# Antibody Fv variants against a Macrococcus XRE family transcriptional regulator

The target was an XRE family transcriptional regulator from Macrococcus, possibly a single domain of it: MTDKDIVQAIKWHRENKEIKSQDVAEMLGHIPSKYSKIERGEQVITGLELVKIAEYFGMTVEELVRVPSRKR

The starting Fv, numbered sequentially along its heavy (H:) and light (L:) chains, was: VH: QVQLQESGPGLVKPSETLSLTCTVSGSSLSDLNIHWVRQPPGKGLEGLGVIFESGKTKYNSALMSRVTISKDNSKSQVSLKMSSLTAADTAVYYCARSRHPRGMDVWGQGTTVTVSS VL: DIQMTQSPSSLSASLGDRVTISCSASQGISRHLNWYQQKPDGTVKLLIYYASKLQSGVPSRFSGSGSGTDYTLTISSLQPEDIATYYCQQGLRHPWTFGGGTKLEIK

Co-folded model of the target and the binder:
């Protein structure tokens, strides 16, 4: 599992929940461009950011870093 | 700023279909998530469902067989249709804009619907 | 759907009192809990979002707290204009659902 796999999974869950990237940025205390770079894999996501995002989406970190199967 | 206004018939008959319209001004409807919420006389608020910017919908599971929410971005209108009306559907109907996680931060004035013979 | 239980259903208090209203969710909602005020004329406005964040234009005497399943709205010093019905609402999972309401009256 790579950093890019993790942020791609975050993006998938965010979009599935109809949450805008700017709302996640605000929650983290980031300007929108910083969060966008994190989600594109252009900046490294920190462990604290990962934990905060998981909580914000109502998920565990384990759930957050995995994309659900397409067959389901 | 964003403003919402509900409109529709005040009186409808049992078994008929309710059709309400929420007209949105001050922003593009394609940038908003719009909810329908109702309140029977003397009772609490009950969410009916939401239409997202994307056009996807989610409904109250108790009502989903009878409720349809749709929109027309070019007219800045969101519609609620509710079939098989009974007296229990008498309520004030509101539309509201939401942003996650900020809740429903703009509400219409509400429109009263009475279901009666 | 997530069920929201609100208590008390009605409350009578004196001007200047500290008032608390409780809200409980049928499962953890990760602080996605909003509070609304409905005035007697039917006007509804958002007071608190994400459990504790004050909506713009809302007086600082309103505050929210809680986590997991249990949440509280507090009015630190009751004012005449606070006569209203208060609703909690979970915003974690669609469909969003409301508590039953708390009608607040002045003695």
């Amino acid at each position: 599992m790579t950093d890019k796999d993790i942020v791609q999974a975050i993006k998938w869950h965010r979009e599935n929940k109809e949450i805008k990237s700017q709302d996640v940025a605000e929650m983290l205390g980031h300007i929108p461009s910083k969060y966008s770079k994190i989600e594109r894999g252009e900046q490294v996501i920190t462990g604290l950011e990962l934990v905060k995002i998981a909580e914000y989406f109502g998920m565990t970190v384990e759930e957050l870093v995995r994309v659900p199967s397409r067959k389901r | 700023q964003v403003q919402l206004q509900e409109s529709g018939p005040g009186l409808v008959k049992p078994s008929e279909t309710l059709s309400l319209t929420c007209t949105v001004s001050g922003s593009s409807l394609s940038d908003l998530n719009i909810h329908w919420v109702r309140q029977p006389p003397g009772k609490g608020l009950e969410g009916l469902g939401v239409i997202f910017e994307s056009g996807k919908t989610k409904y109250n599971s108790a009502l989903m067989s009878r409720v349809t929410i749709s929109k027309d971005n070019s007219k800045s209108q969101v519609s609620l249709k509710m079939s098989s009306l009974t007296a229990a559907d008498t309520a004030v109907y509101y539309c509201a804009r939401s942003r996650h996680p900020r809740g429903m931060d703009v509400w219409g004035q509400g429109t009263t619907v009475t279901v009666s013979s | 759907d997530i069920q929201m239980t609100q208590s008390p259903s009605s409350l009578s208090a004196s001007l200047g009192d500290r008032v608390t209203i409780s809200c409980s969710a049928s499962q953890g909602i990760s602080r996605h809990l909003n509070w609304y005020q409905q005035k007697p004329d039917g006007t509804v406005k958002l007071l608190i979002y994400y459990a504790s964040k004050l909506q713009s234009g809302v007086p600082s005497r309103f505050s929210g707290s809680g986590s997991g399943t249990d949440y509280t709205l507090t009015i630190s010093s009751l004012q005449p204009e606070d006569i209203a019905t208060y609703y909690c609402q979970q915003g974690l999972r669609h469909p969003w659902t409301f508590g039953g309401g708390t009608k607040l009256e002045i003695k």

None of these antibodies was made or assayed, so all structures and effects on binding are computed predictions.

## H:Asp105Tyr + L:Tyr50Phe + L:Leu92Asn

Predicted affinity was higher for this variant, which became the working design. The changed residues did little directly: H:105 had no steady contact in either form, L:Phe50 lost the tyrosine's packing on target Tyr56, and L:Asn92 only grazed target Gly58.

Elsewhere, H:Arg99 gained a salt bridge with target Asp23, while H:His100 and L:His32 gained hydrogen bonds to the backbone of target Tyr56 and Glu55, respectively. H:Arg102 lost its salt bridge with target Glu26. The benefit may have come from this resettling and could not be assigned to one change.

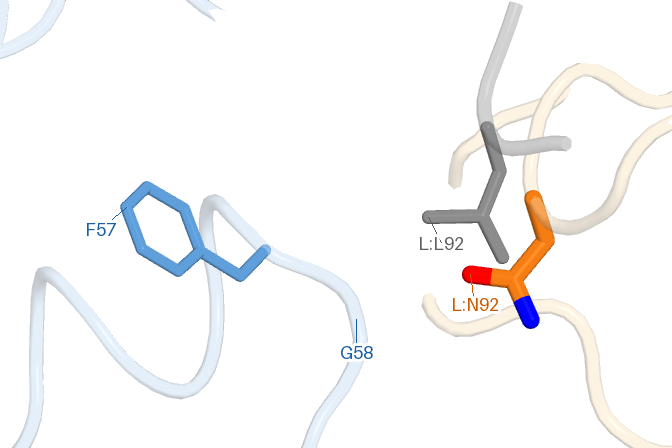
L:Leu92Asn is shown near target Phe57 and Gly58, with the old side chain gray, the new one orange and target residues blue. Throughout, dashed lines are the polar contacts of just the one model drawn; only those that persist from model to model count as bonds in the text.

## H:Asn33Asp + H:Lys56Arg + L:Arg31Lys

The modelled interaction got weaker, and the working design was kept. H:Arg56 in CDR-H2 preserved the lysine's salt bridge with target Glu18 but not its packing, and H:Asp33 only brushed target Glu18 and Lys20. In CDR-L1, L:Lys31 lost the arginine's salt bridge with target Glu55. That loss was a plausible cause, since lysine is shorter and offers fewer hydrogen-bond donors.

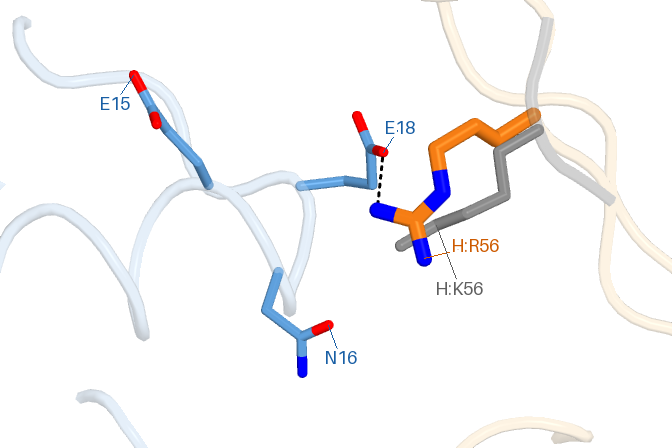
H:Lys56Arg is shown with target Glu15, Asn16 and Glu18.

## H:Ser54Ala + H:His100Leu + H:Pro101Arg

This combination was predicted to be severely damaging and was dropped. H:Ser54 had hydrogen-bonded to target Glu18, which alanine's side chain cannot do. In CDR-H3, H:His100 had packed against target Ile19 and Tyr56 and bonded to the latter's backbone, while H:Pro101 also rested on Tyr56. The variant could not be placed reliably, so the cost of losing the hydroxyl and the two rings could not be apportioned.

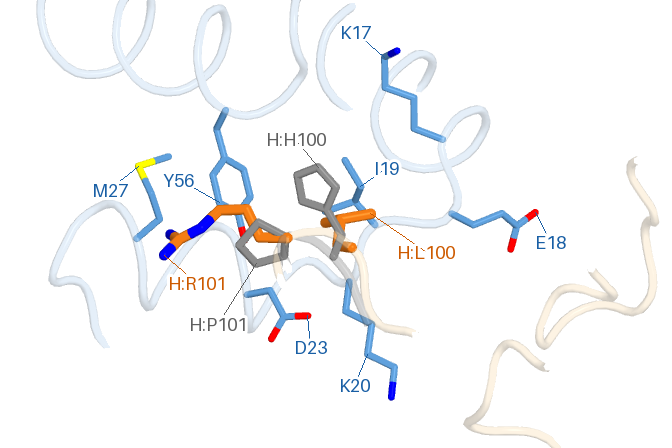
H:His100Leu + H:Pro101Arg is overlaid on the earlier pose, near target Ile19, Lys20, Asp23 and Tyr56.

## H:Asp31Asn + H:Phe52Leu + H:Pro101Arg

By the model, this variant was less likely to bind, and it was set aside. H:Asp31 had formed a backbone hydrogen bond with target Lys20, H:Phe52 had packed on target Glu18, and H:Pro101 on target Tyr56. The new pose was uncertain. H:Pro101Arg had now appeared in two unfavorable variants, hinting that a flexible, charged side chain suited this aromatic patch poorly.

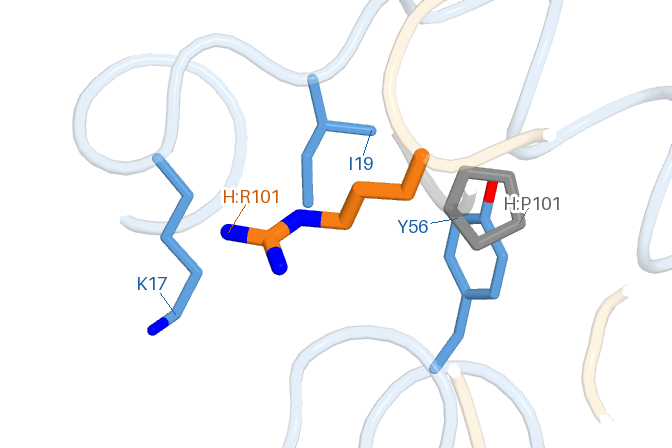
H:Pro101Arg is shown with target Lys17, Ile19 and Tyr56.

## L:Arg31Leu

Predicted affinity fell sharply, and the arginine stayed. Leucine could not replace the salt bridge with target Glu55, and no dependable pose emerged. Because the change was made alone, it was direct evidence that L:31 mattered, probably through pairing with this helical glutamate.

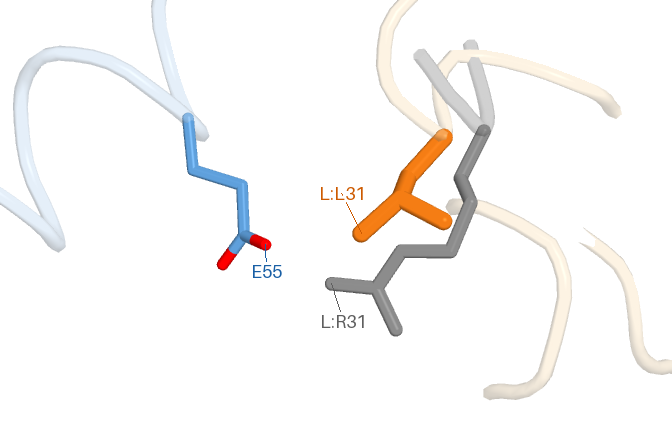
L:Arg31Leu is shown with target Glu55.

## H:His100Tyr

This change was expected to hurt binding and was not kept. The histidine had combined packing on target Ile19 and Tyr56 with a backbone hydrogen bond. Tyrosine is also aromatic, but it is longer and lacks ring nitrogens, so it may have fitted neither role. Its placement was too uncertain to confirm this.

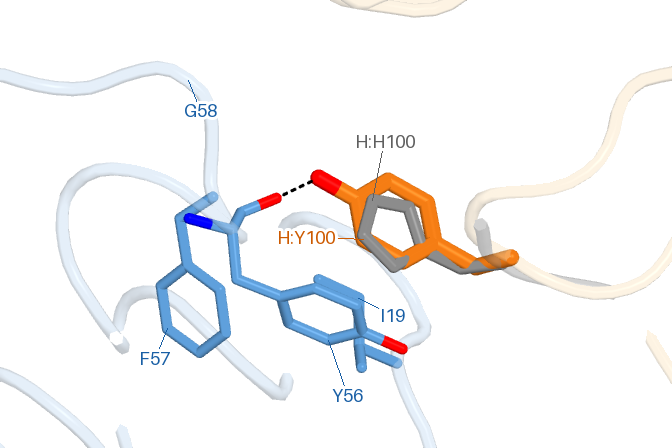
H:His100Tyr is shown with target Ile19, Tyr56, Phe57 and Gly58.

## H:Ser54Tyr + H:Arg99Gly + L:Arg31Lys

The modelled interaction became much weaker, leaving the working design unchanged. H:Arg99 had packed on and formed a salt bridge with target Asp23, despite lying near the like charge of target Lys20. Glycine removed both attraction and repulsion. The other changes altered the partners of target Glu18 and Glu55, and without a reliable pose these effects were inseparable.

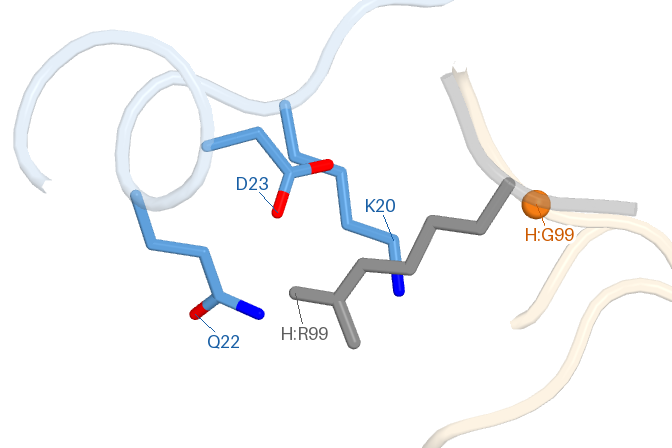
H:Arg99Gly is shown with target Lys20, Gln22 and Asp23.

## L:Ser30Ile

Predicted affinity rose sharply, and this variant became the working design. The serine in CDR-L1 had packed only on target Gly58, whereas isoleucine also reached Glu55 and Met59. Its larger, branched side chain probably covered nonpolar surface where the target helix gives way to a loop. L:Asn92 gained a hydrogen bond to the target Gly58 backbone, while L:His32 lost its bond to the target Glu55 backbone.

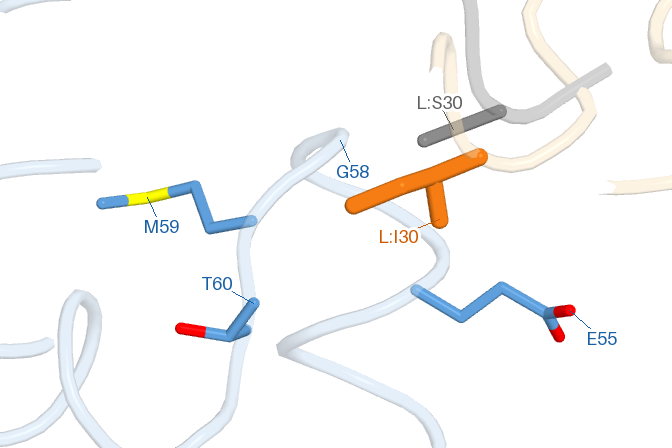
L:Ser30Ile is shown with target Glu55, Gly58, Met59 and Thr60.

## L:Ile30Leu + L:Asn92Leu + L:Arg93Tyr

This variant was far less likely to bind, by the model, and was discarded. Leucine kept L:30 hydrophobic but altered its branching, and at L:92 in CDR-L3 it removed the amide suited to the target Gly58 backbone. L:Arg93 had only skimmed target Glu63. No trustworthy pose was found, so whether L:30 alone could accept leucine remained open.

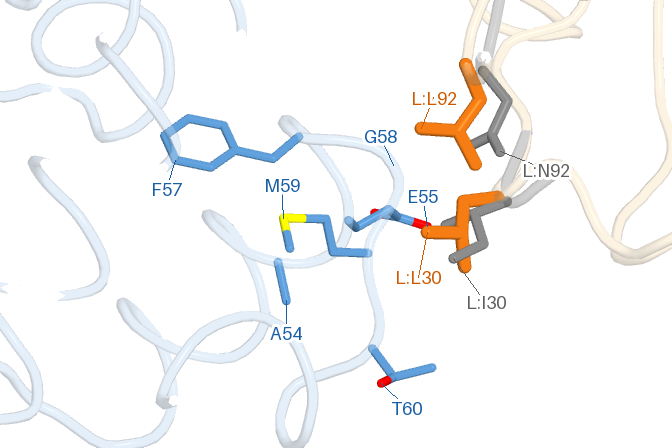
L:Ile30Leu + L:Asn92Leu is overlaid on the earlier pose, near target Glu55, Phe57, Gly58 and Met59.

## H:Glu53Tyr + H:Ser54Asp + L:Ile30Arg

These changes were expected to hurt greatly, and none was retained. H:Glu53Tyr removed the charge paired with target Lys20. H:Ser54Asp put an acid where a hydroxyl had bonded to acidic target Glu18, and L:Ile30Arg brought charge to the packing site beside target Met59. Any of these could have contributed, and the pose was unresolved.

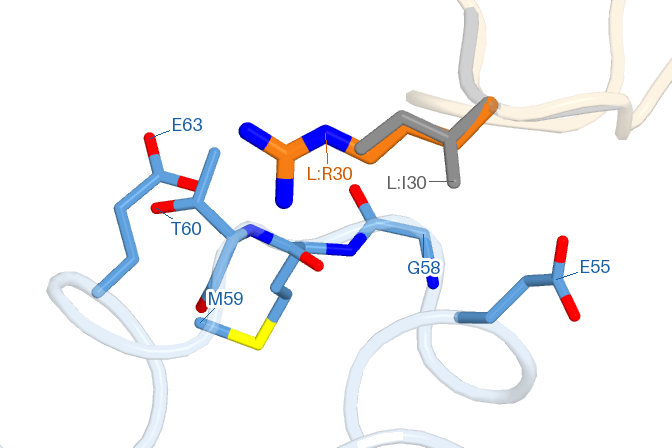
L:Ile30Arg is overlaid on the earlier pose, near target Glu55, Gly58, Met59 and Glu63.

## H:Phe52Ile + L:Arg31Leu + L:Asn92Asp

A large drop in predicted affinity ruled this variant out, and its placement was unreliable. It removed the ring lying against target Glu18 and turned the amide bonded to the target Gly58 backbone into a carboxylate, which cannot donate a hydrogen bond. It also repeated L:Arg31Leu, previously damaging by itself, although the arginine made only slight contact with target Glu55 in this working design.

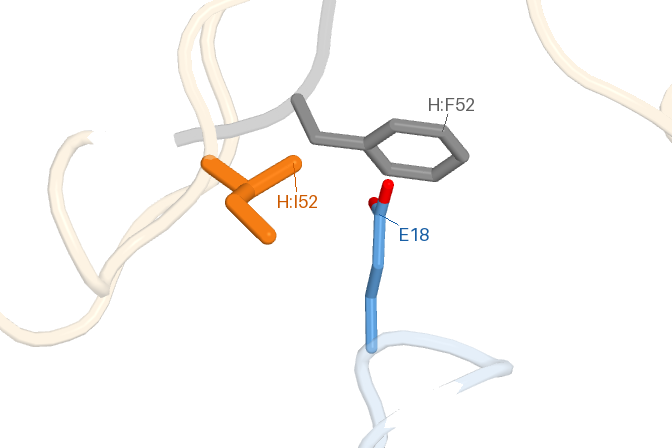
H:Phe52Ile is shown with target Glu18.

## H:Lys56Tyr

The model predicted this change to be highly damaging, so the lysine remained. It had only grazed target Glu18 in the working design, and the variant had no dependable pose, so contacts did not explain the size of the loss. Positive charge near the glutamate may have mattered, or the ring may have been too bulky.

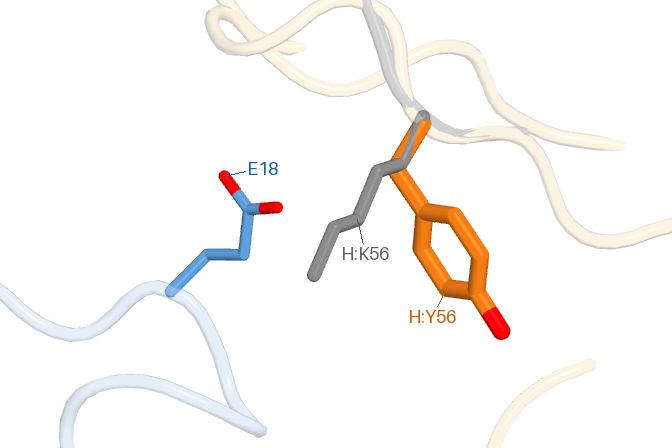
H:Lys56Tyr is overlaid on the earlier pose, near target Glu18.

## H:Phe52Gly + H:Ser54Asn + L:Arg31Gly

Binding was predicted to be much weaker, and the variant was not carried forward. The glycines eliminated the ring packed on target Glu18 and the positive charge near target Glu55, and may have loosened both loops. Asparagine could in principle have replaced the serine's hydrogen bond to Glu18, but the pose was too doubtful to tell.

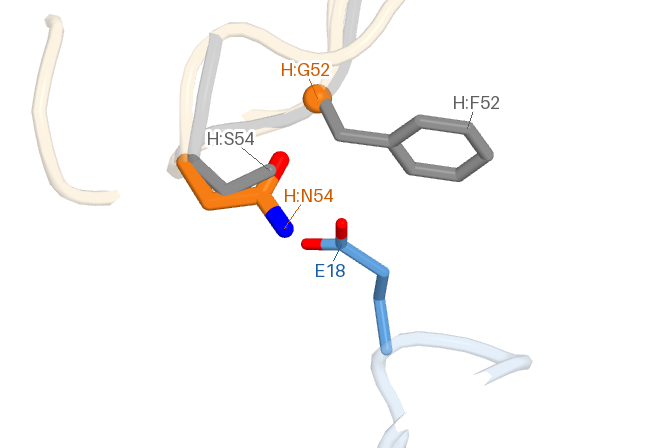
H:Phe52Gly + H:Ser54Asn is overlaid on the earlier pose, near target Glu18.

## H:Asn33Asp + H:Lys56Arg + H:Pro101Tyr

The modelled interaction got stronger, making this the working design. H:Arg56 packed on target Glu18 and formed a salt bridge with it, where lysine had made only glancing contact. H:Tyr101 took over the proline's packing on target Tyr56, and H:33 still had no steady contact. Elsewhere, H:Glu53 gained packing on target Lys20, H:His100 reached target Phe57, and L:His32 recovered its bond to the target Glu55 backbone.

H:Asn33Asp + H:Lys56Arg had earlier fared poorly alongside L:Arg31Lys, before L:Ile30 was present. The pair's effect therefore seemed to depend on context, and no single change could be credited.

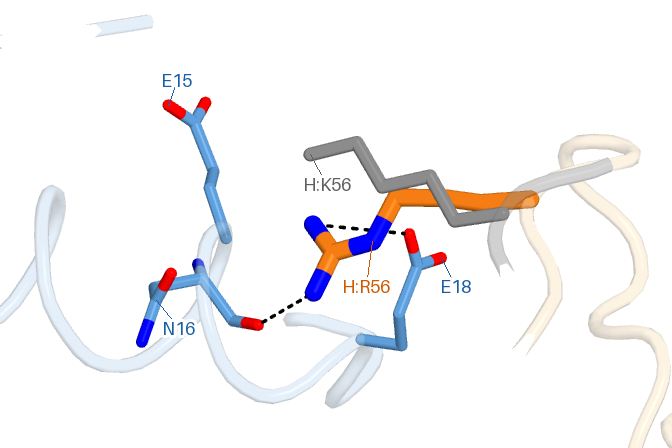
H:Lys56Arg is shown with target Glu15, Asn16 and Glu18.

## H:Arg56Lys + L:Arg31Lys + L:Asn92Leu

Predicted affinity was far lower, and the working design stood. Both arginines had formed salt bridges, H:Arg56 with target Glu18 and L:Arg31 with target Glu55. The lysines conserved charge but not reach, while leucine removed the amide at the target Gly58 backbone. The uncertain pose left the individual contributions unknown.

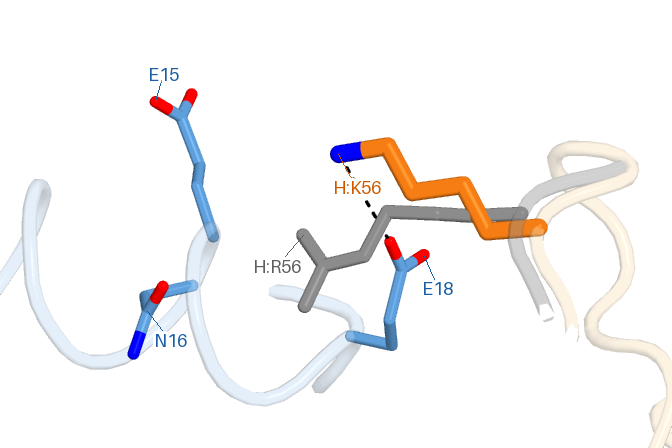
H:Arg56Lys is shown with target Glu15, Asn16 and Glu18.

## Final design

The best design carried H:Asn33Asp + H:Lys56Arg + H:Pro101Tyr + H:Asp105Tyr + L:Ser30Ile + L:Tyr50Phe + L:Leu92Asn. Its predicted affinity was much higher than that of the starting Fv, and its interface was modelled with confidence.

Its sequence was: VH: QVQLQESGPGLVKPSETLSLTCTVSGSSLSDLDIHWVRQPPGKGLEGLGVIFESGRTKYNSALMSRVTISKDNSKSQVSLKMSSLTAADTAVYYCARSRHYRGMYVWGQGTTVTVSS VL: DIQMTQSPSSLSASLGDRVTISCSASQGIIRHLNWYQQKPDGTVKLLIYFASKLQSGVPSRFSGSGSGTDYTLTISSLQPEDIATYYCQQGNRHPWTFGGGTKLEIK

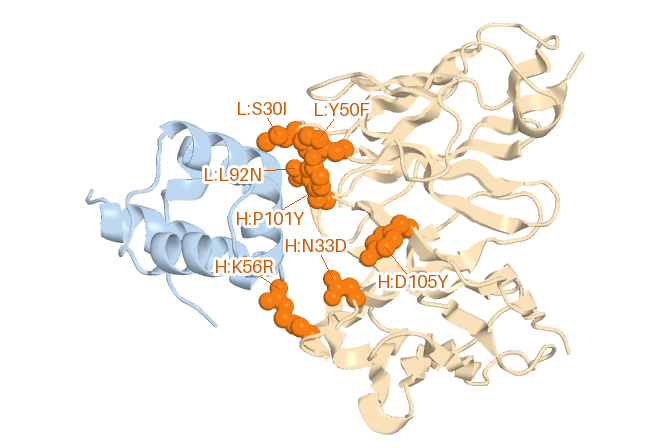
The final complex is shown with the target pale blue, the binder pale orange and side chains that differ from the start as orange spheres.

## What the predictions favored

The predictions favored close packing around target Glu55 to Met59. Hydrophobic L:Ile30 gave the clearest gain, with L:Phe50 also packing on Glu55. The rings of H:His100, H:Tyr101 and L:His32 lay against target Tyr56, and both histidines and L:Asn92 hydrogen-bonded to the backbone of this stretch.

Complementary charges completed the interface: L:Arg31 with target Glu55, H:Arg99 with target Asp23, H:Glu53 with target Lys20, and H:Arg56 with target Glu18. That last glutamate was also held by aromatic H:Phe52 and the small hydroxyl side chain of H:Ser54.

The clearest changes to avoid, each predicted to hurt alone, were leucine at L:31 and tyrosine at H:56 or H:100. Lysine at L:31, arginine at H:101, and replacements of H:Phe52, H:Ser54 or L:Asn92 appeared only in unfavorable combinations, so the case against them was less direct.